# Recognition of a Phenylobacterium copper-binding protein by a nanobody

The target is a copper-binding protein from an unclassified Phenylobacterium. Its site consists mainly of a short helix and a neighbouring loop, which present nonpolar surface, exposed backbone and charged side chains.

Target sequence: MTRLSIAGLTAALMLAAGGAQAHHGWASYSDRESQVSGVVEDASLGQPHGLIRVKTAQGVWNVMLAPPAAIERSGLTLAAIPKGTQVTARGHKRLDGTLEIKTERLVVAGKTFDLYPQRD

Starting nanobody (VHH) sequence: QVQLVESGGGMVQPGGSLRLSCAASGFPVSKFIMSWVRRAPGKGPEWVSIIGRSEDFKDYADSVKGRFTISRDNAKNTLYLQMNSLKPEDTALYYCARLNDDDEGDTYDIWGQGTQVTVSS

Modelled complex:
Amino acid sequence: MTRLSIAGLTAALMLAAGGAQAHHGWASYSDRESQVSGVVEDASLGQPHGLIRVKTAQGVWNVMLAPPAAIERSGLTLAAIPKGTQVTARGHKRLDGTLEIKTERLVVAGKTFDLYPQRD
Amino acid sequence: QVQLVESGGGMVQPGGSLRLSCAASGFPVSKFIMSWVRRAPGKGPEWVSIIGRSEDFKDYADSVKGRFTISRDNAKNTLYLQMNSLKPEDTALYYCARLNDDDEGDTYDIWGQGTQVTVSS
């Protein structure tokens, strides 16, 4: 059962938490912290969670961010990460070899945006 | 008694423009993350745009980027969606919704009734 609440009389709409794999916690990711550094190709901070596509020497990585409320609390906005910006994502890489990291902290221009402050 | 009421929908030709309004009562829109969501005939809900408590926290679905602009007037307690260069695939019932985050993640806890937008030649 999704935790997305239906509120109000006419809320027949349920924005299902996107693709099922994107909403599972950390189980598909390594328990070891890693980082990915590269140049922003594209960025989105919308539903169901933020995503930055980051070009590196290994290819283009999916840098998975948090849901919008957590991104906003971190202070990160799209203005900080236009295409061409150098970023470092600290987090946990996907176990299945996909170029994907689930990001706990994003570093941009020396500033750290803490997306999951409860995690070390 | 919190409520969201959308207005400004209608019928428009391709390439036309509409401005949707979402009047909020019972809470200040400036204290919540707000979204526009649409539902086309026979399809599920599609997120369209989001605006944060800070106005510089904004984003759009790829299908509407460059054509739609979300904004907010805190004095009028009203959220807006400016829709330009409308296409037939923009035909949908448009809702505004209030995001509430809790321990289990983001949810939309207040929805309006929706306003119909129809784009046809």

All structures and binding effects described here are predicted by computation, and none is measured. Residues are numbered sequentially along each chain, without an antibody numbering scheme.

The target's helix spans P68 to R73, and its loop runs from L45 to Q47. Each step makes one substitution in the baseline, the best binder design so far.

## CDR2 against the helix and loop

Step 1 is F57Y, in CDR2. The original phenylalanine rests against target L45, P68, I71 and E72, spanning loop and helix. Predicted affinity rises, and Y57 joins the baseline. Tyrosine keeps that packing and adds a hydrogen bond to the backbone of target L45. The new bond probably explains the gain, although the pose shifts and binder D59 loses its hydrogen bond to target S44.

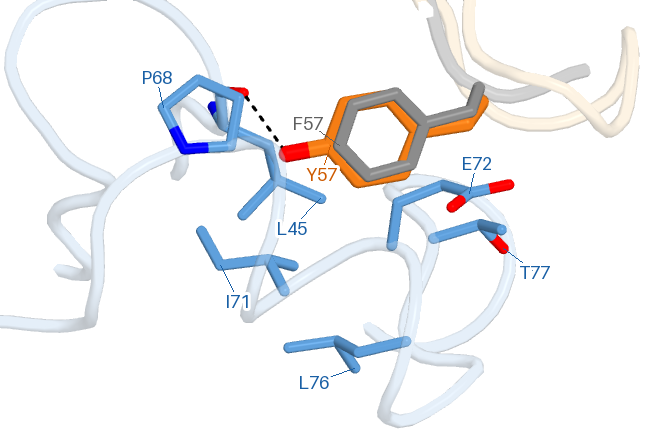
F57Y beside target L45, P68, I71 and E72, with the old side chain gray, the new one orange and target residues blue. Only one of the repeated predictions is pictured each time, with dashes for its possible hydrogen bonds; the description keeps to bonds found in a majority of the models.

Step 2, I50Y, replaces a CDR2 isoleucine that lies against target P68. The variant is a far poorer predicted binder, so I50 stays. Tyrosine touches target L45, G46 and P68 and hydrogen-bonds to the L45 backbone, but binder Y57 loses its own bond there, along with its packing against L45 and P68. The two rings appear to compete for one patch.

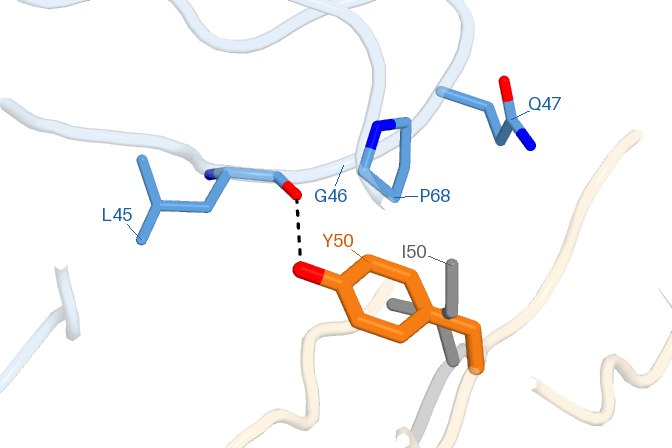
I50Y with target L45, G46, Q47 and P68.

In step 3, R53H changes a CDR2 arginine that engages target E72 through packing, a backbone hydrogen bond and a salt bridge. Predicted binding is greatly reduced. Histidine keeps the first two and adds a hydrogen bond, but the salt bridge goes, as does the contact of binder I33 with E72. A shorter, mostly neutral side chain is probably a weaker partner for this carboxylate.

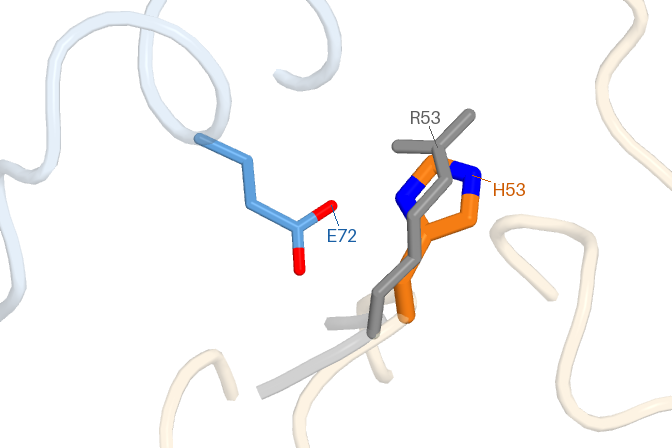
R53H next to target E72.

Step 4 makes Y57V, exchanging the tyrosine that bonds to the target L45 backbone and covers L45, P68, I71 and E72. It underperforms badly in silico. No reliable pose emerges, so new contacts cannot be assigned, but valine is plausibly too short to span loop and helix.

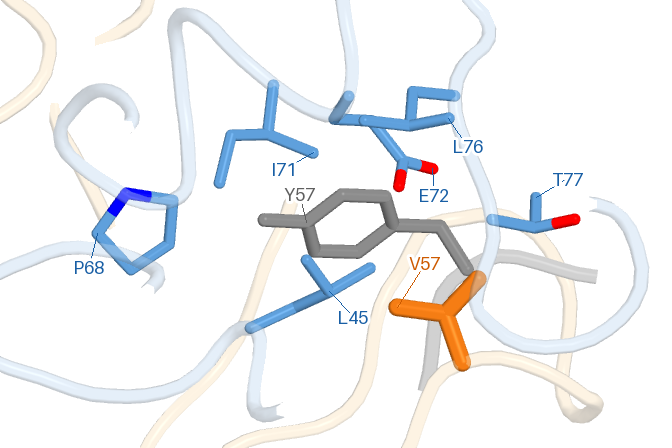
Y57V with target L45, P68, I71 and E72.

S54Y, step 5, alters a CDR2 serine whose backbone hydrogen-bonds to target E72. The design comes out far behind in the prediction. The backbone bond survives in a shifted pose, and the ring gains no contact. The contacts alone do not explain so large a loss.

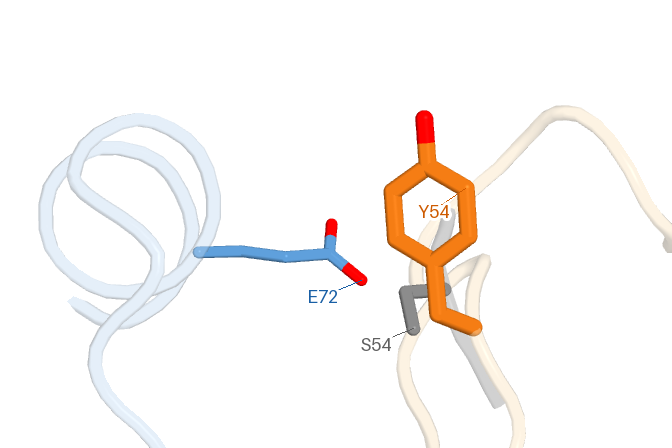
S54Y beside target E72.

Step 6 returns to the isoleucine on target P68 with I50F. Predicted affinity falls sharply, and the binder cannot be placed with confidence. Since phenylalanine lacks tyrosine's hydroxyl and also fares badly, the ring itself seems a poor fit at position 50.

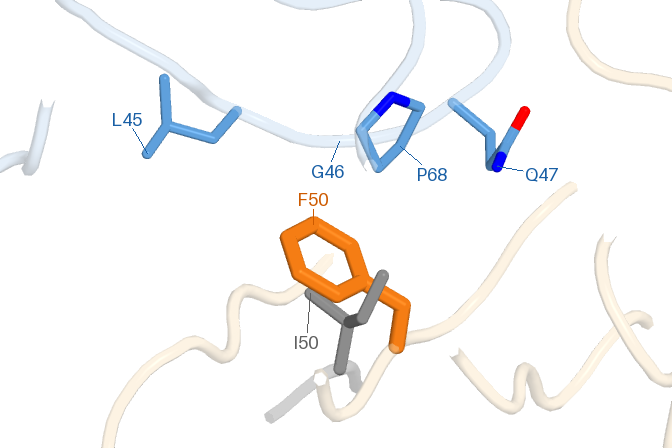
I50F with target L45, G46, Q47 and P68.

## CDR3 and CDR2 along the helix

Step 7 is E104G, at a CDR3 glutamate that only grazes target H24. The variant underperforms the baseline in silico. Glycine sits at the margin of target P67, A69 and A70. As the pose shifts, binder D59 regains its bond to target S44, while binder framework residue P45 leaves target L13. These exchanges give no clear cause, though added loop flexibility may carry a cost.

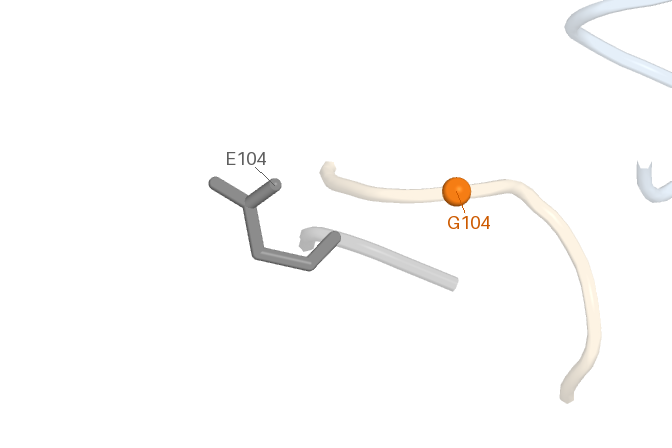
E104G, with the old binder laid onto the new pose and no target residue near enough to draw.

In step 8, R53G removes the side chain that lies along target E72 and pairs with its charge. The result is a much poorer predicted binder, with no dependable pose. Glycine can supply neither the salt bridge nor the side-chain packing, which likely accounts for the drop.

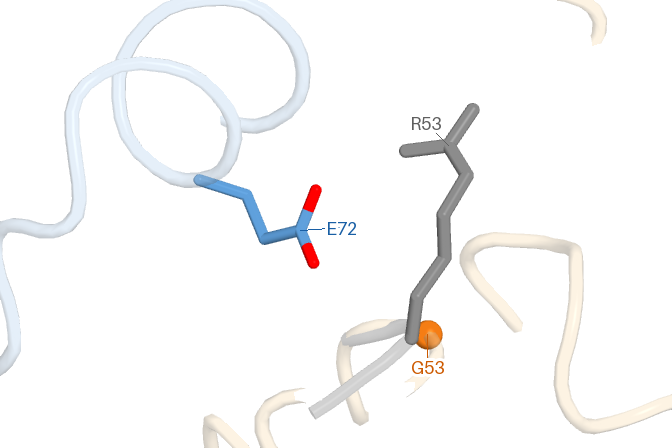
R53G near target E72, with the variant laid onto the earlier design's pose.

Step 9, D106E, lengthens a CDR3 aspartate that in the baseline touches target P67 and hydrogen-bonds to the backbone of A69. It comes out ahead in the prediction, and E106 is carried forward with Y57. In an adjusted pose, glutamate lies against target P67, P68 and A69 and bonds to the backbones of both A69 and A70. The first turn of a helix exposes backbone NH groups that suit a carboxylate, and the extra methylene probably brings them within better reach.

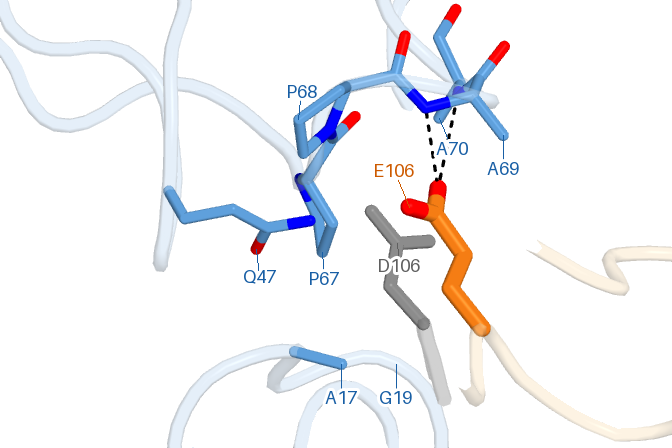
D106E with target P67, P68, A69 and A70.

## The patch around target P68 and E72

Step 10 is Y57E. In the new baseline, the tyrosine hydrogen-bonds to the backbones of target L45 and P68 while packing against both, as well as I71 and E72. Predicted binding is severely reduced, and the pose is uncertain. Glutamate lacks the broad ring and, when charged, cannot donate a hydrogen bond, so it seems ill suited to this largely nonpolar patch.

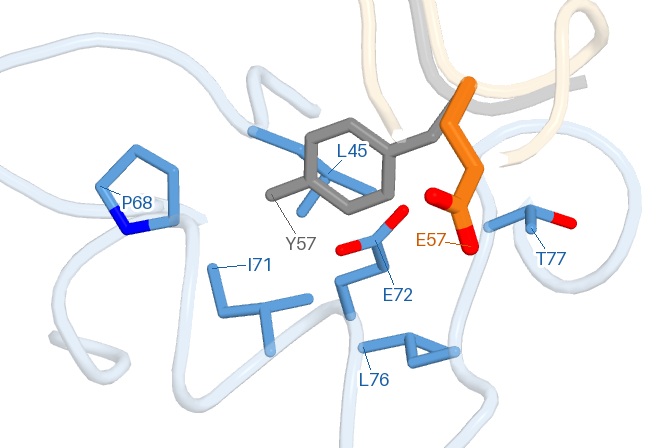
Y57E laid onto the earlier design's pose, with target L45, P68, I71 and E72.

With I50M, step 11 puts a flexible, unbranched chain in place of the isoleucine touching target P68. The variant falls far behind in the prediction. Methionine reaches target G46 as well as P68, and binder D59 gains a bond to the G46 backbone as the pose moves. These added contacts do not explain the loss. Taken with the aromatic variants, the result suggests that isoleucine's compact, branched shape matters more than hydrophobicity alone.

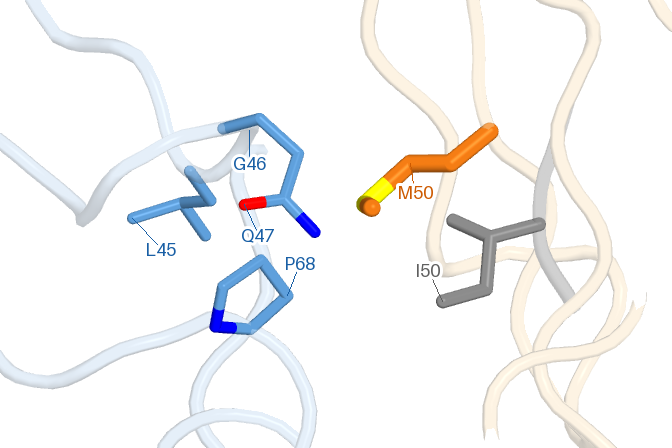
I50M among target L45, G46, Q47 and P68.

Step 12, R53K, swaps the arginine salt-bridged to target E72 for another cation. Predicted affinity falls, though less steeply than in the histidine and glycine steps. Lysine retains the packing and backbone hydrogen bond but forms no salt bridge in the shifted pose. Positive charge may help, yet arginine's reach and flat guanidinium group appear necessary for the pairing.

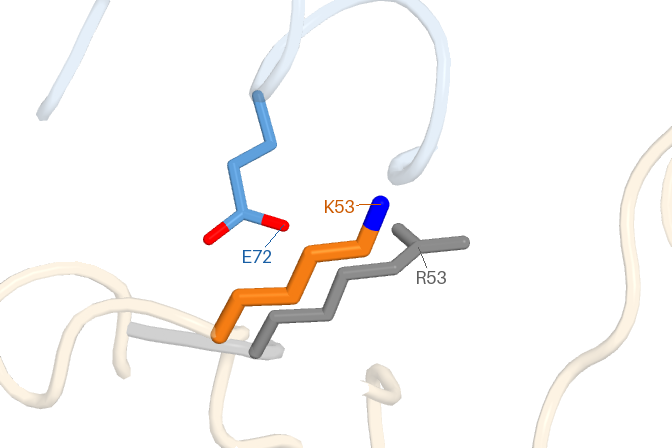
R53K alongside target E72.

## CDR3 near target Q47

Step 13 makes L99V, shortening a CDR3 leucine that merely brushes target Q47 and A69. The design is a poorer predicted binder. Valine keeps only a faint contact with Q47, and the pose changes. Binder D101 loses its packing against target A69 and its salt bridge to R73, binder E106 leaves target P68, and binder D62 nears the like-charged target D42. New contacts from binder D59 to target S44 and binder E104 to target P67 evidently do not compensate. Leucine may serve by holding CDR3 in position.

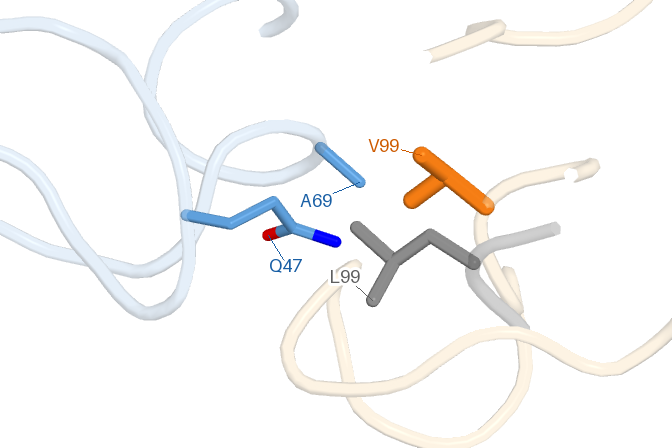
L99V with target Q47 and A69.

In step 14, Y108H replaces a CDR3 tyrosine that both leans on target Q47 and hydrogen-bonds to it. Predicted binding is reduced. Histidine keeps the packing but loses the bond, probably because its reach is shorter. Binder D62 again approaches target D42, which may add repulsion, and the design trails even with the bond from binder D59 to target S44 restored.

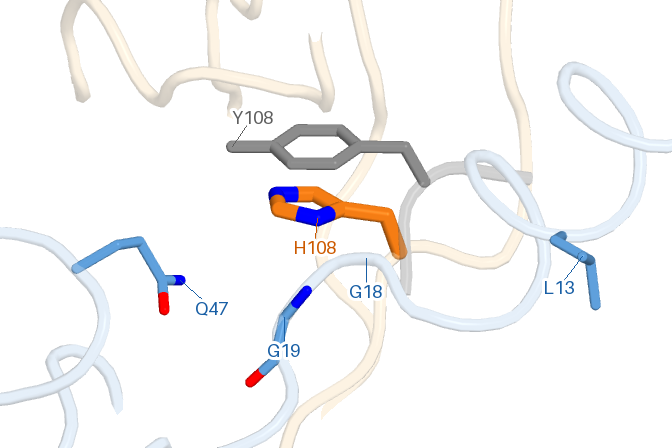
Y108H with target Q47, L13, G18 and G19.

## CDR2 facing the helix

Step 15, G52R, introduces a long, charged side chain at a CDR2 glycine in marginal contact with target E72. It underperforms by a wide margin in silico, and no trustworthy pose results. Although an acidic partner is nearby, there may be no room for arginine, or the loop may depend on glycine's backbone freedom.

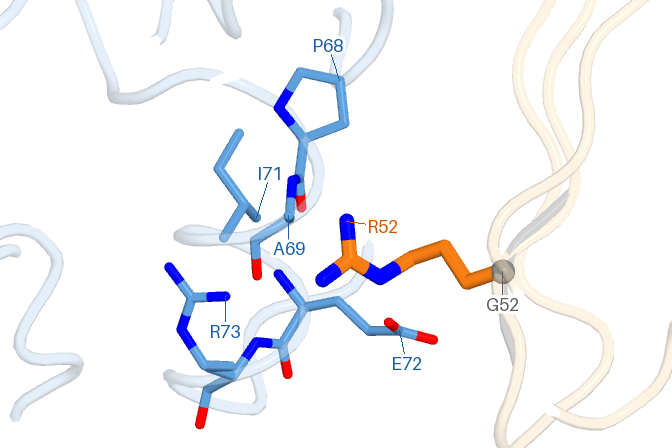
G52R laid onto the earlier design's pose, with target P68, A69, I71, E72 and R73.

Step 16 is Y57D, at the tyrosine that bonds to the target L45 and P68 backbones and packs across loop and helix. Predicted affinity drops steeply, leaving the binder's placement unresolved. As with valine and glutamate, loss of the ring is the likely cause, perhaps compounded by a negative charge near target E72.

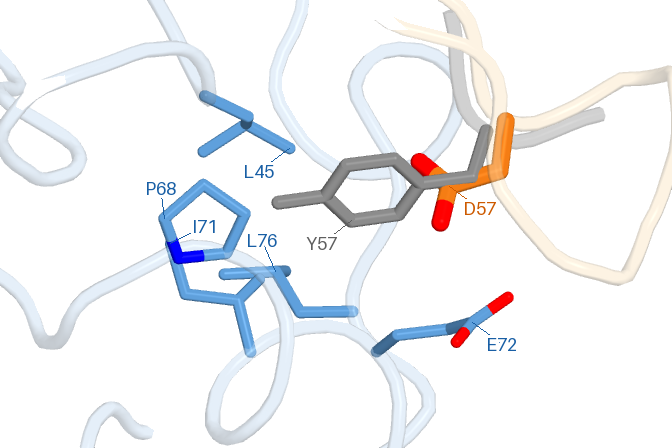
Y57D laid onto the earlier design's pose, with target L45, P68, I71 and E72.

## The interface as a whole

The best design carries F57Y and D106E. It is a far better predicted binder than the starting nanobody, and its interface is modelled with confidence.

Final sequence: QVQLVESGGGMVQPGGSLRLSCAASGFPVSKFIMSWVRRAPGKGPEWVSIIGRSEDYKDYADSVKGRFTISRDNAKNTLYLQMNSLKPEDTALYYCARLNDDDEGETYDIWGQGTQVTVSS

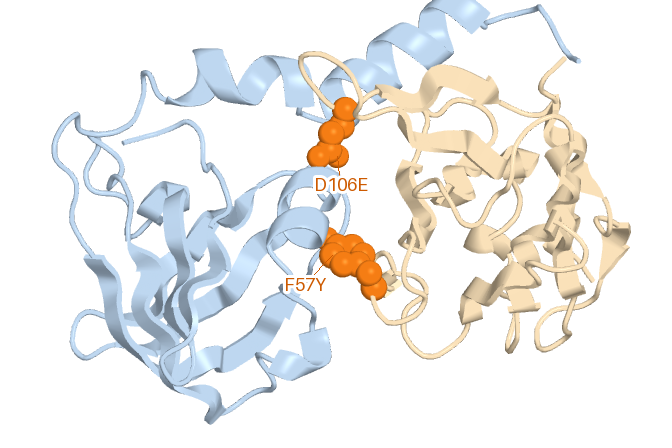
The final complex, with the target pale blue, the binder pale orange and the side chains from F57Y and D106E as orange spheres.

The predictions favor side chains that reach the target's exposed backbone while packing around it. On the binder, this means tyrosine at 57, bridging target L45 and P68, and glutamate at 106, meeting the start of the helix. They also favor arginine at 53 to pair with target E72, compact isoleucine at 50 against target P68, and tyrosine at 108 to bond with target Q47.

Other binder contacts complete the modelled interface but are untested by substitution: I33 in CDR1 on target A69 and E72, framework W47 on target G46 and Q47, D59 on target L45 and L78, and D101 on target A69 and R73.

The predictions disfavor aromatic or longer side chains at binder position 50, small or acidic ones at 57, and even lysine at 53. They also favor retaining binder G52, S54, L99 and E104 over the replacements tried, so a position with little side-chain contact should not be assumed free to change.